Point mutations in a minibinder against a putative pre-16S rRNA nuclease

The starting design was an 82-residue minibinder modelled against a putative pre-16S rRNA nuclease from Acidobacteriota. All structures and binding effects described here came from prediction, not from laboratory tests.

Target sequence: MNEVPETSVYRRGNQPQTPPTGKRLLAFDLGTKRVGVAVSDELWITVRALPYLRRTNWKKLLRDIAELQRTYDAQTIVVGLPLRLDGSEGEAADDARRIARNLSLSLDLPVWMQDERLTSRAAEESLRASGLTNDAIKERVDGAAAALILRDFIDQRARE

Starting binder sequence: MSEEDLSPELRELFRLVQENGPNFSSPDTKIRLVPVPDSDDPSRNYLVIEDTSSEDGELNIYYFSPRGFERLRRLYDRVAAQ

Predicted complex (target, then binder):
């Protein structure tokens, strides 16, 4: 049946049910003050972090994301879903879903939710292993988390 | 497909393979596994290439799934055979 629940994607009924191949993916890790950003290549081979966005208000966030979408010609957006460890949704998840729905409507693109329970810790540990100073880790951790969110999204879709 | 058909990041990865050999390993370029916390399934580990070979010495990190890394290897072989 559905391999990805419809509550995991916000899209119009005439949009594809799967991300179009040949186009980049953008991912966002929505923090209270900073938004982590990552982008894939067009073959979905690798993902890299981009500079974080400052999170102020909805209009600014939409403008910044729209600019990124145009820059990379991304046809699919992925938003991290901050679940509790037991898999339940709380206030943070509700906020992320509201933003994802609004992005889908505003940009006229599918927006997918991706479970992020394991990515934030993995991102910090990865950066620490790279030998970076604590300040450098703080600067990069949001983007690294978004990169792991997007990597997980791609990996789950490669299953046949 | 030729190298000029690739995105900038894929072209950079190709350059790193050419300069560092098949293991992507040198003082400026490393391959690492990043374990997923609280998981005993190594197939879920994140694979990364860390690169500081750019002119400004900044650390660039490319994240892969295991399938993504295998796809890079195959793509490289096809392009290198031209």
């Amino acid at each position: 049946m559905n391999e990805v629940p419809e509550t995991s994607v916000y899209r119009r009924g005439n949009q594809p049910q799967t991300p179009p191949t040949g186009k980049r993916l953008l991912a966002f890790d929505l923090g209270t003050k900073r938004v982590g950003v990552a982008v894939s290549d067009e073959l979905w081979i690798t993902v890299r972090a981009l500079p974080y966005l400052r999170r102020t208000n909805w209009k600014k966030l939409l403008r910044d994301i729209a600019e990124l979408q145009r820059t990379y010609d991304a046809q699919t957006i992925v938003v991290g879903l901050p679940l509790r460890l037991d898999g339940s949704e709380g206030e943070a998840a509700d906020d992320a879903r509201r933003i994802a729905r609004n992005l889908s409507l505003s940009l006229d693109l599918p927006v997918w939710m991706q479970d992020e329970r394991l990515t934030s810790r993995a991102a910090e540990e990865s950066l620490r292993a790279s030998g970076l100073t604590n300040d450098a880790i703080k600067e990069r951790v949001d983007g690294a988390a978004a990169a792991l969110i997007l990597r997980d999204f791609i990996d789950q879709r490669a299953r046949e | 497909m030729s190298e000029e058909d690739l995105s900038p990041e894929l072209r950079e990865l190709f350059r790193l393979v050419q300069e560092n050999g098949p293991n992507f390993s040198s003082p400026d370029t490393k391959i690492r596994l990043v374990p997923v916390p609280d998981s005993d399934d190594p197939s879920r580990n994140y694979l990364v290439i860390e690169d500081t070979s750019s002119e400004d010495g900044e650390l660039n990190i490319y994240y892969f799934s295991p399938r993504g890394f295998e796809r890079l290897r195959r793509l490289y072989d096809r392009v290198a055979a031209q």

The binder's first helix lay along the target's Asp41–Thr46 loop, which its second helix also touched. Its third strand paired with target Val47, while its other strands faced the target helices bearing Ser126 and Leu148. Each variant was compared with the parent, the best design at that point. Mutated positions always belong to the binder.

Phe14Ile, in the first helix, was predicted to bind tighter than the starting design and became the parent. Neither side chain touched the target consistently, and binder Tyr46 lost its hydrogen bond to target Asp152, so the contacts did not explain the gain.

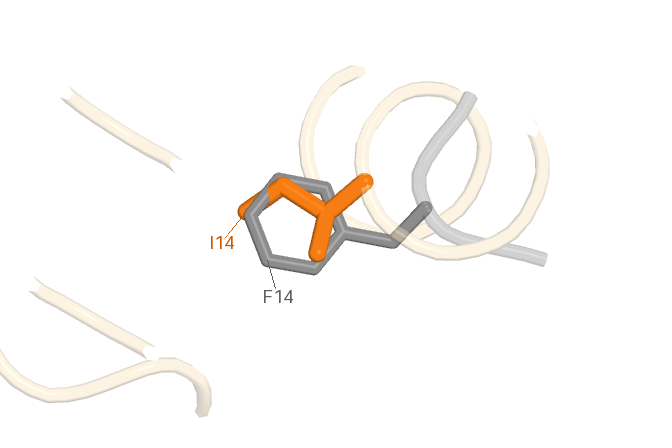
Phe14Ile, with no target residue close enough to draw; close-ups show the old side chain in gray, the new one in orange and target residues in blue. The close-ups each come from a single predicted structure, whose polar contacts are dashed; only those that persist from model to model count as bonds in the text.

Our calculations indicated that Tyr62Asp, in the third strand, strongly disfavored complex formation. Tyrosine had rested against target Arg48, whereas the variant could not be placed reliably. Aspartate offered a complementary charge, but probably could not replace the ring's broad surface.

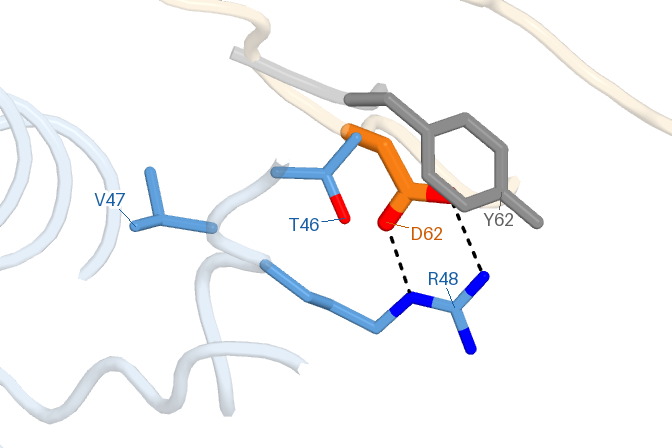
Tyr62Asp beside target Thr46, Val47 and Arg48.

Our model estimated that Arg32Gln, in the first strand, diminished binding. Arginine had hydrogen-bonded to target Ser126 and Ser130 and touched Ala129. The shorter glutamine bonded to the Ala129 backbone instead, and contacts around the third strand rearranged. Losing the serine bonds may have contributed in this parent.

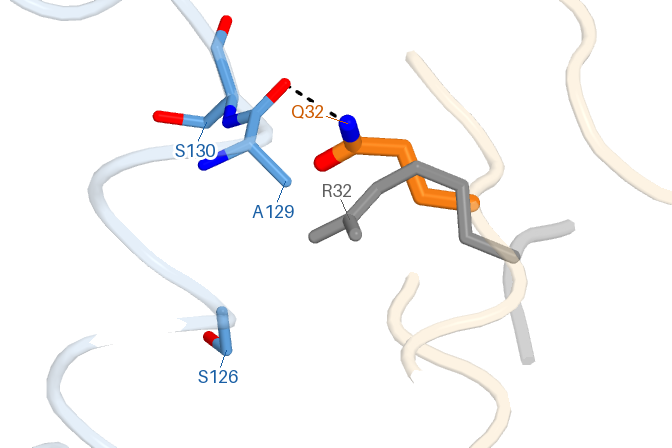
Arg32Gln beside target Ser126, Ala129 and Ser130.

The Leu10Gln variant was predicted to bind far more weakly than the parent. Leucine, in the first helix, had nestled against target Asp41, Leu43 and Ile45; with glutamine, no dependable binding arrangement emerged. A polar amide probably suited this largely hydrophobic patch poorly.

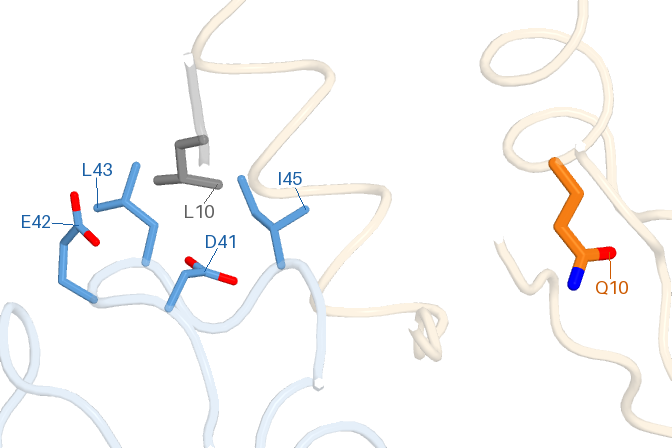
Leu10Gln, laid onto the parent's pose, with target Asp41, Glu42, Leu43 and Ile45.

Leu75Phe, in the second helix, was calculated to disfavor the complex strongly. Both side chains contacted target Leu43 and Ile45, and the variant even added a salt bridge from binder Glu9 to target Arg48. The ring may have fitted less well, but the contacts showed no clear cause.

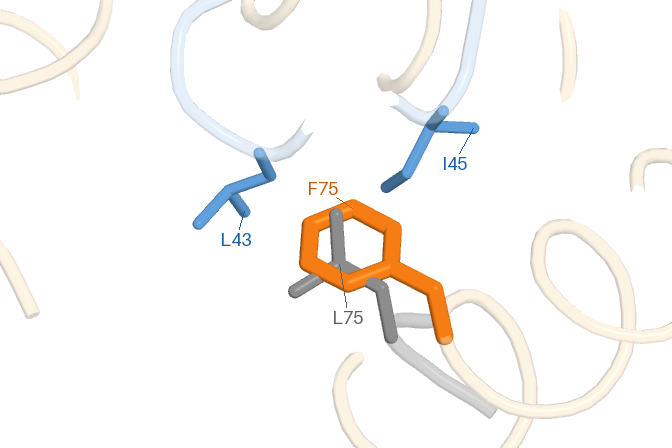
Leu75Phe against target Leu43 and Ile45.

By our model's estimate, the loop mutation Arg44Gln reduced binding. Arg44 had formed a salt bridge with target Asp152 and a backbone hydrogen bond to target Arg151. Glutamine made no lasting contact, suggesting that arginine's reach and charge mattered.

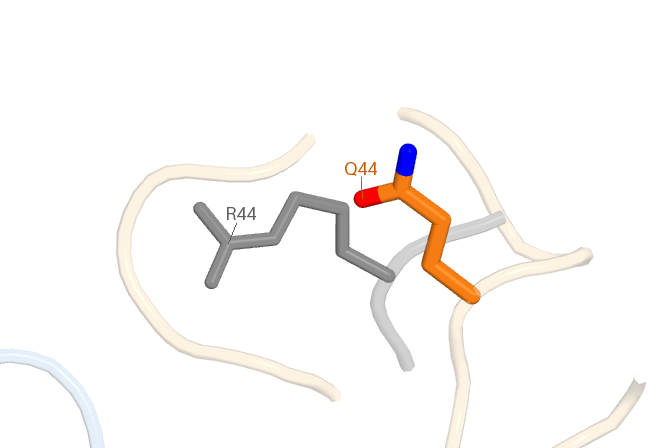
Arg44Gln, with the parent laid onto the new pose and no target residue close enough to draw.

Relative to the parent, Leu10Arg was expected to bind much more weakly. As with glutamine, the variant's position on the target was uncertain. Despite the nearby acidic target residues Asp41 and Glu42, a long, charged side chain apparently could not replace leucine's fit against target Leu43 and Ile45.

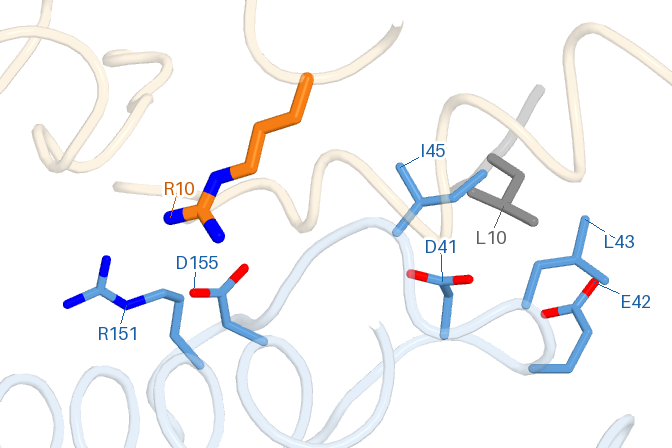
Leu10Arg, laid onto the parent's pose, with target residues including Asp41, Glu42, Leu43 and Ile45.

Our calculations indicated that Tyr62Glu greatly disfavored complex formation. No trustworthy complex was obtained, so lengthening the acidic side chain did not make up for tyrosine's contact with target Arg48. The ring may also have supported the binder's own strand.

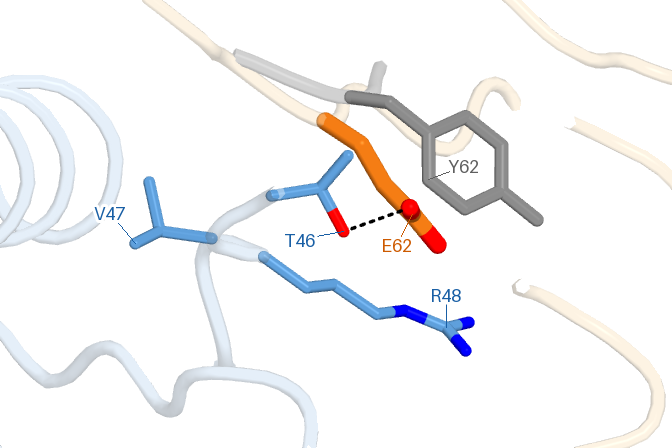
Tyr62Glu beside target Thr46, Val47 and Arg48.

Our model estimated that Phe64Ile, in the third strand, weakened binding. Isoleucine still touched target Ile45 and Thr46, but binder Leu10 lost contact with Ile45, and binder Tyr63 lost its backbone hydrogen bond to Thr46. Although new contacts appeared elsewhere, the smaller side chain seemed to hold this loop less snugly.

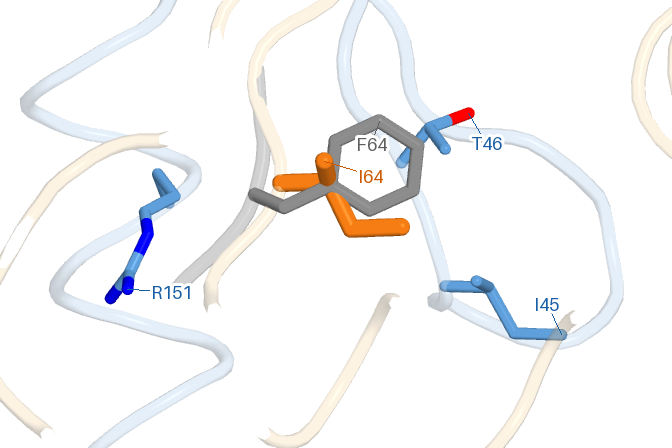
Phe64Ile with target Ile45, Thr46 and Arg151.

The Val34Arg variant, altered in the first strand, was predicted to bind tighter and became the new parent, retaining Ile14. Valine had lain against target Ser126, while arginine only grazed Ser126, Leu127 and Ser130. Binder Arg32 lost its Ala129 contact and its bonds to Ser130 and the Ser126 backbone. A long polar side chain may suit this serine-bearing helix, but the contacts left the gain unexplained.

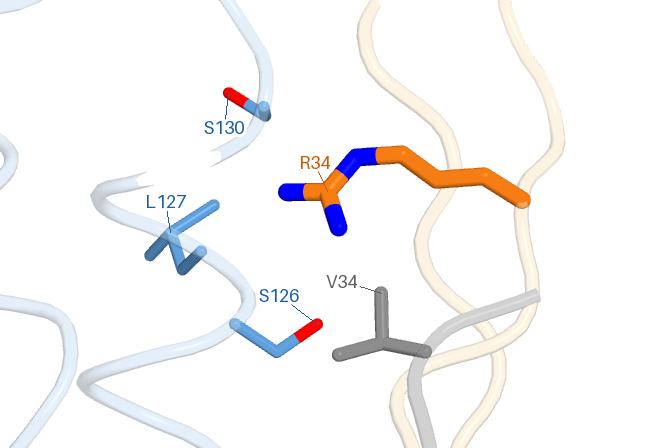
Val34Arg, with the parent laid onto the new pose, beside target Ser126, Leu127 and Ser130.

Leu10Met was calculated to disfavor association strongly. Methionine kept contact with target Asp41 and Ile45 but exchanged Leu43 for Thr46. The binder shifted, and its Tyr63 lost the backbone bond to Thr46. Since methionine is also nonpolar, the substitutions at this position together pointed to a need for leucine's branched shape.

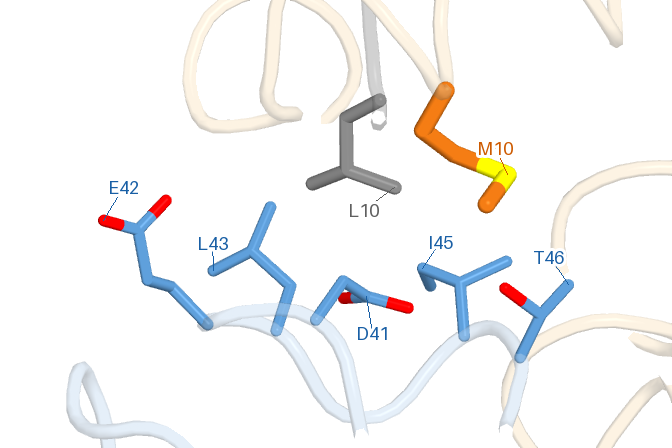
Leu10Met with target Asp41, Glu42, Leu43, Ile45 and Thr46.

Our model estimated that Tyr63Phe, in the third strand, left binding about unchanged, and the parent was kept. Phenylalanine preserved the backbone bonds to target Thr46 and Val47 and the contacts with Val47, Leu127, Ala144, Ala147 and Leu148. In this parent, the ring appeared sufficient to fill that hydrophobic site.

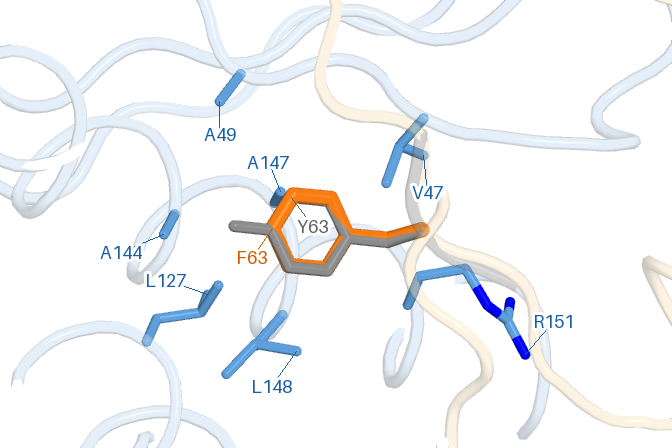
Tyr63Phe among target residues including Val47, Leu127, Ala144, Ala147 and Leu148.

Leu6Tyr, in the loop before the first helix, was predicted to bind far more weakly than the parent. Leucine had only brushed target Glu42 and Leu43. Tyrosine pressed more closely against Leu43, but binder Glu9 lost contact with target Asp41, and binder Leu10 with target Ile45. The ring may have disturbed how the helix sat.

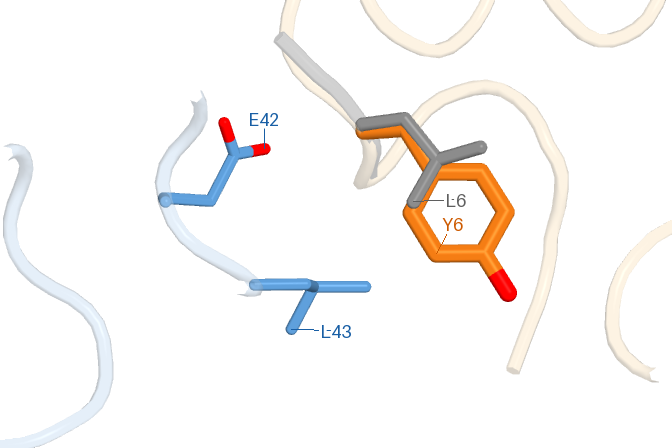
Leu6Tyr beside target Glu42 and Leu43.

Our calculations indicated that Leu6Ala strongly disfavored the complex. The variant had no reliable placement, although leucine's contact with target Glu42 and Leu43 had been slight. With both larger and smaller replacements faring poorly, Leu6 plausibly helped position the first helix.

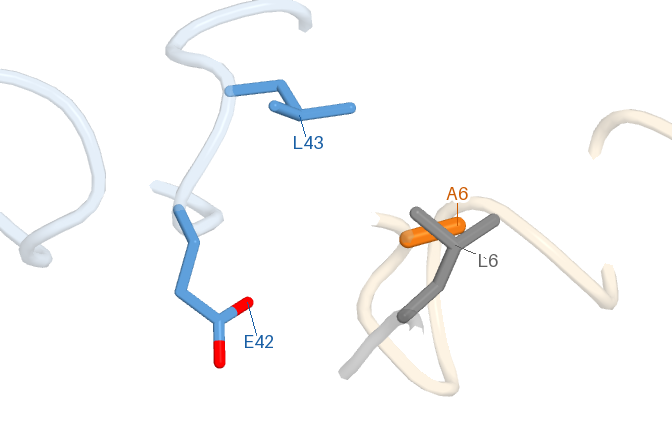
Leu6Ala beside target Glu42 and Leu43.

Ile31Thr, in the first strand, was estimated to boost binding and joined Ile14 and Arg34 in the parent. Neither isoleucine nor threonine engaged the target steadily. However, binder Arg44 regained its salt bridge with target Asp152, and binder Glu50 its contact with target Ser130, suggesting an indirect effect on how the strands sat.

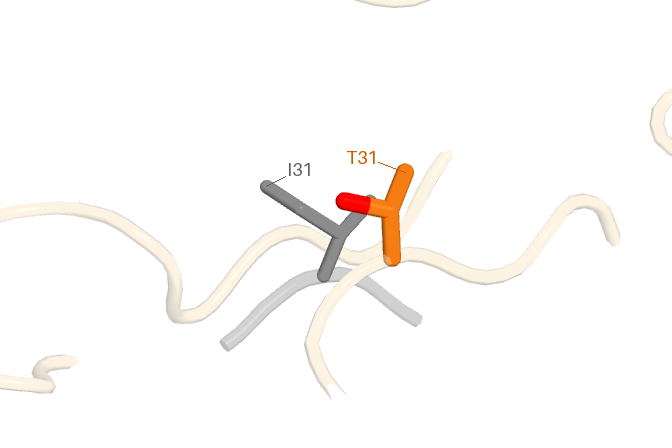
Ile31Thr, with no target residue close enough to draw.

Tyr63Phe, now made in the Thr31 parent, was predicted to bind more weakly and was not kept. The ring retained its contacts and added target Val47 and Leu127, but binder Arg34 lost contact with target Ala129, and binder Glu50 with target Ser130. These losses might explain why a previously neutral mutation carried a cost here.

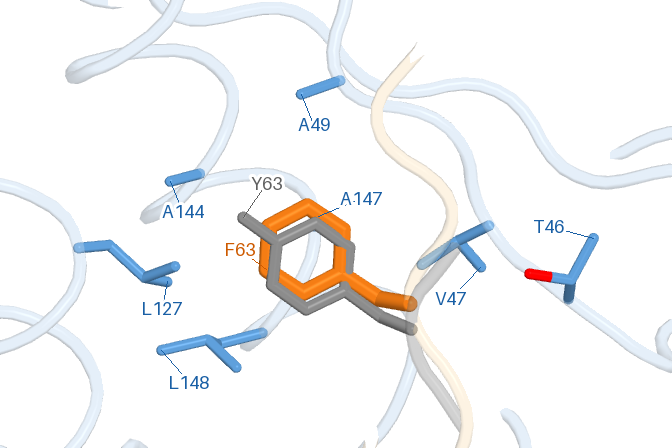
Tyr63Phe in the Thr31 parent, among target residues including Val47, Leu127, Ala144, Ala147 and Leu148.

The best design overall combined Phe14Ile, Ile31Thr and Val34Arg. It had a confidently modelled interface and was predicted to bind far better than the starting design.

Final binder sequence: MSEEDLSPELRELIRLVQENGPNFSSPDTKTRLRPVPDSDDPSRNYLVIEDTSSEDGELNIYYFSPRGFERLRRLYDRVAAQ

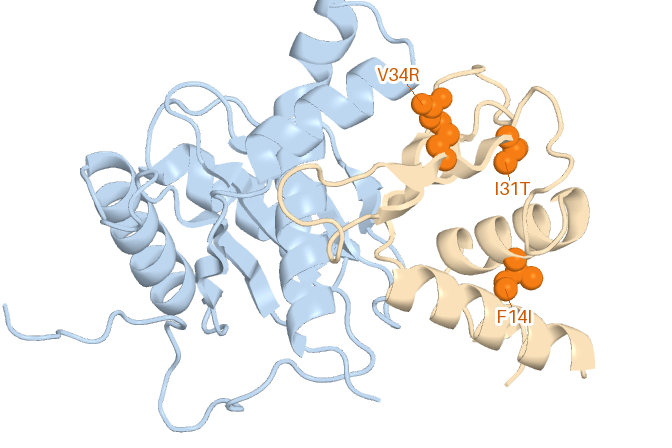
The final complex, with the target in pale blue, the binder in pale orange and side chains that differ from the start as orange spheres.

For this target, the predictions favored closely fitting hydrophobic side chains around its Leu43–Thr46 loop segment: leucine at binder positions 6, 10 and 75, and phenylalanine at 64. They also favored tyrosine at 62, against target Arg48, and at 63, where the backbone paired with target Val47 and the ring met Ala144, Ala147 and Leu148.

Along the target helices, the predictions preferred long, positively charged side chains: binder Arg44 opposite Asp152, Arg34 reaching the Ala129 backbone in the final model, and arginine over glutamine at 32, although that comparison preceded Val34Arg. Away from direct contact, they favored isoleucine at 14 and threonine at 31. The changes they disfavored most were acidic residues at 62, an aromatic ring at 75, and the tested replacements of Leu6 and Leu10, even the nonpolar ones.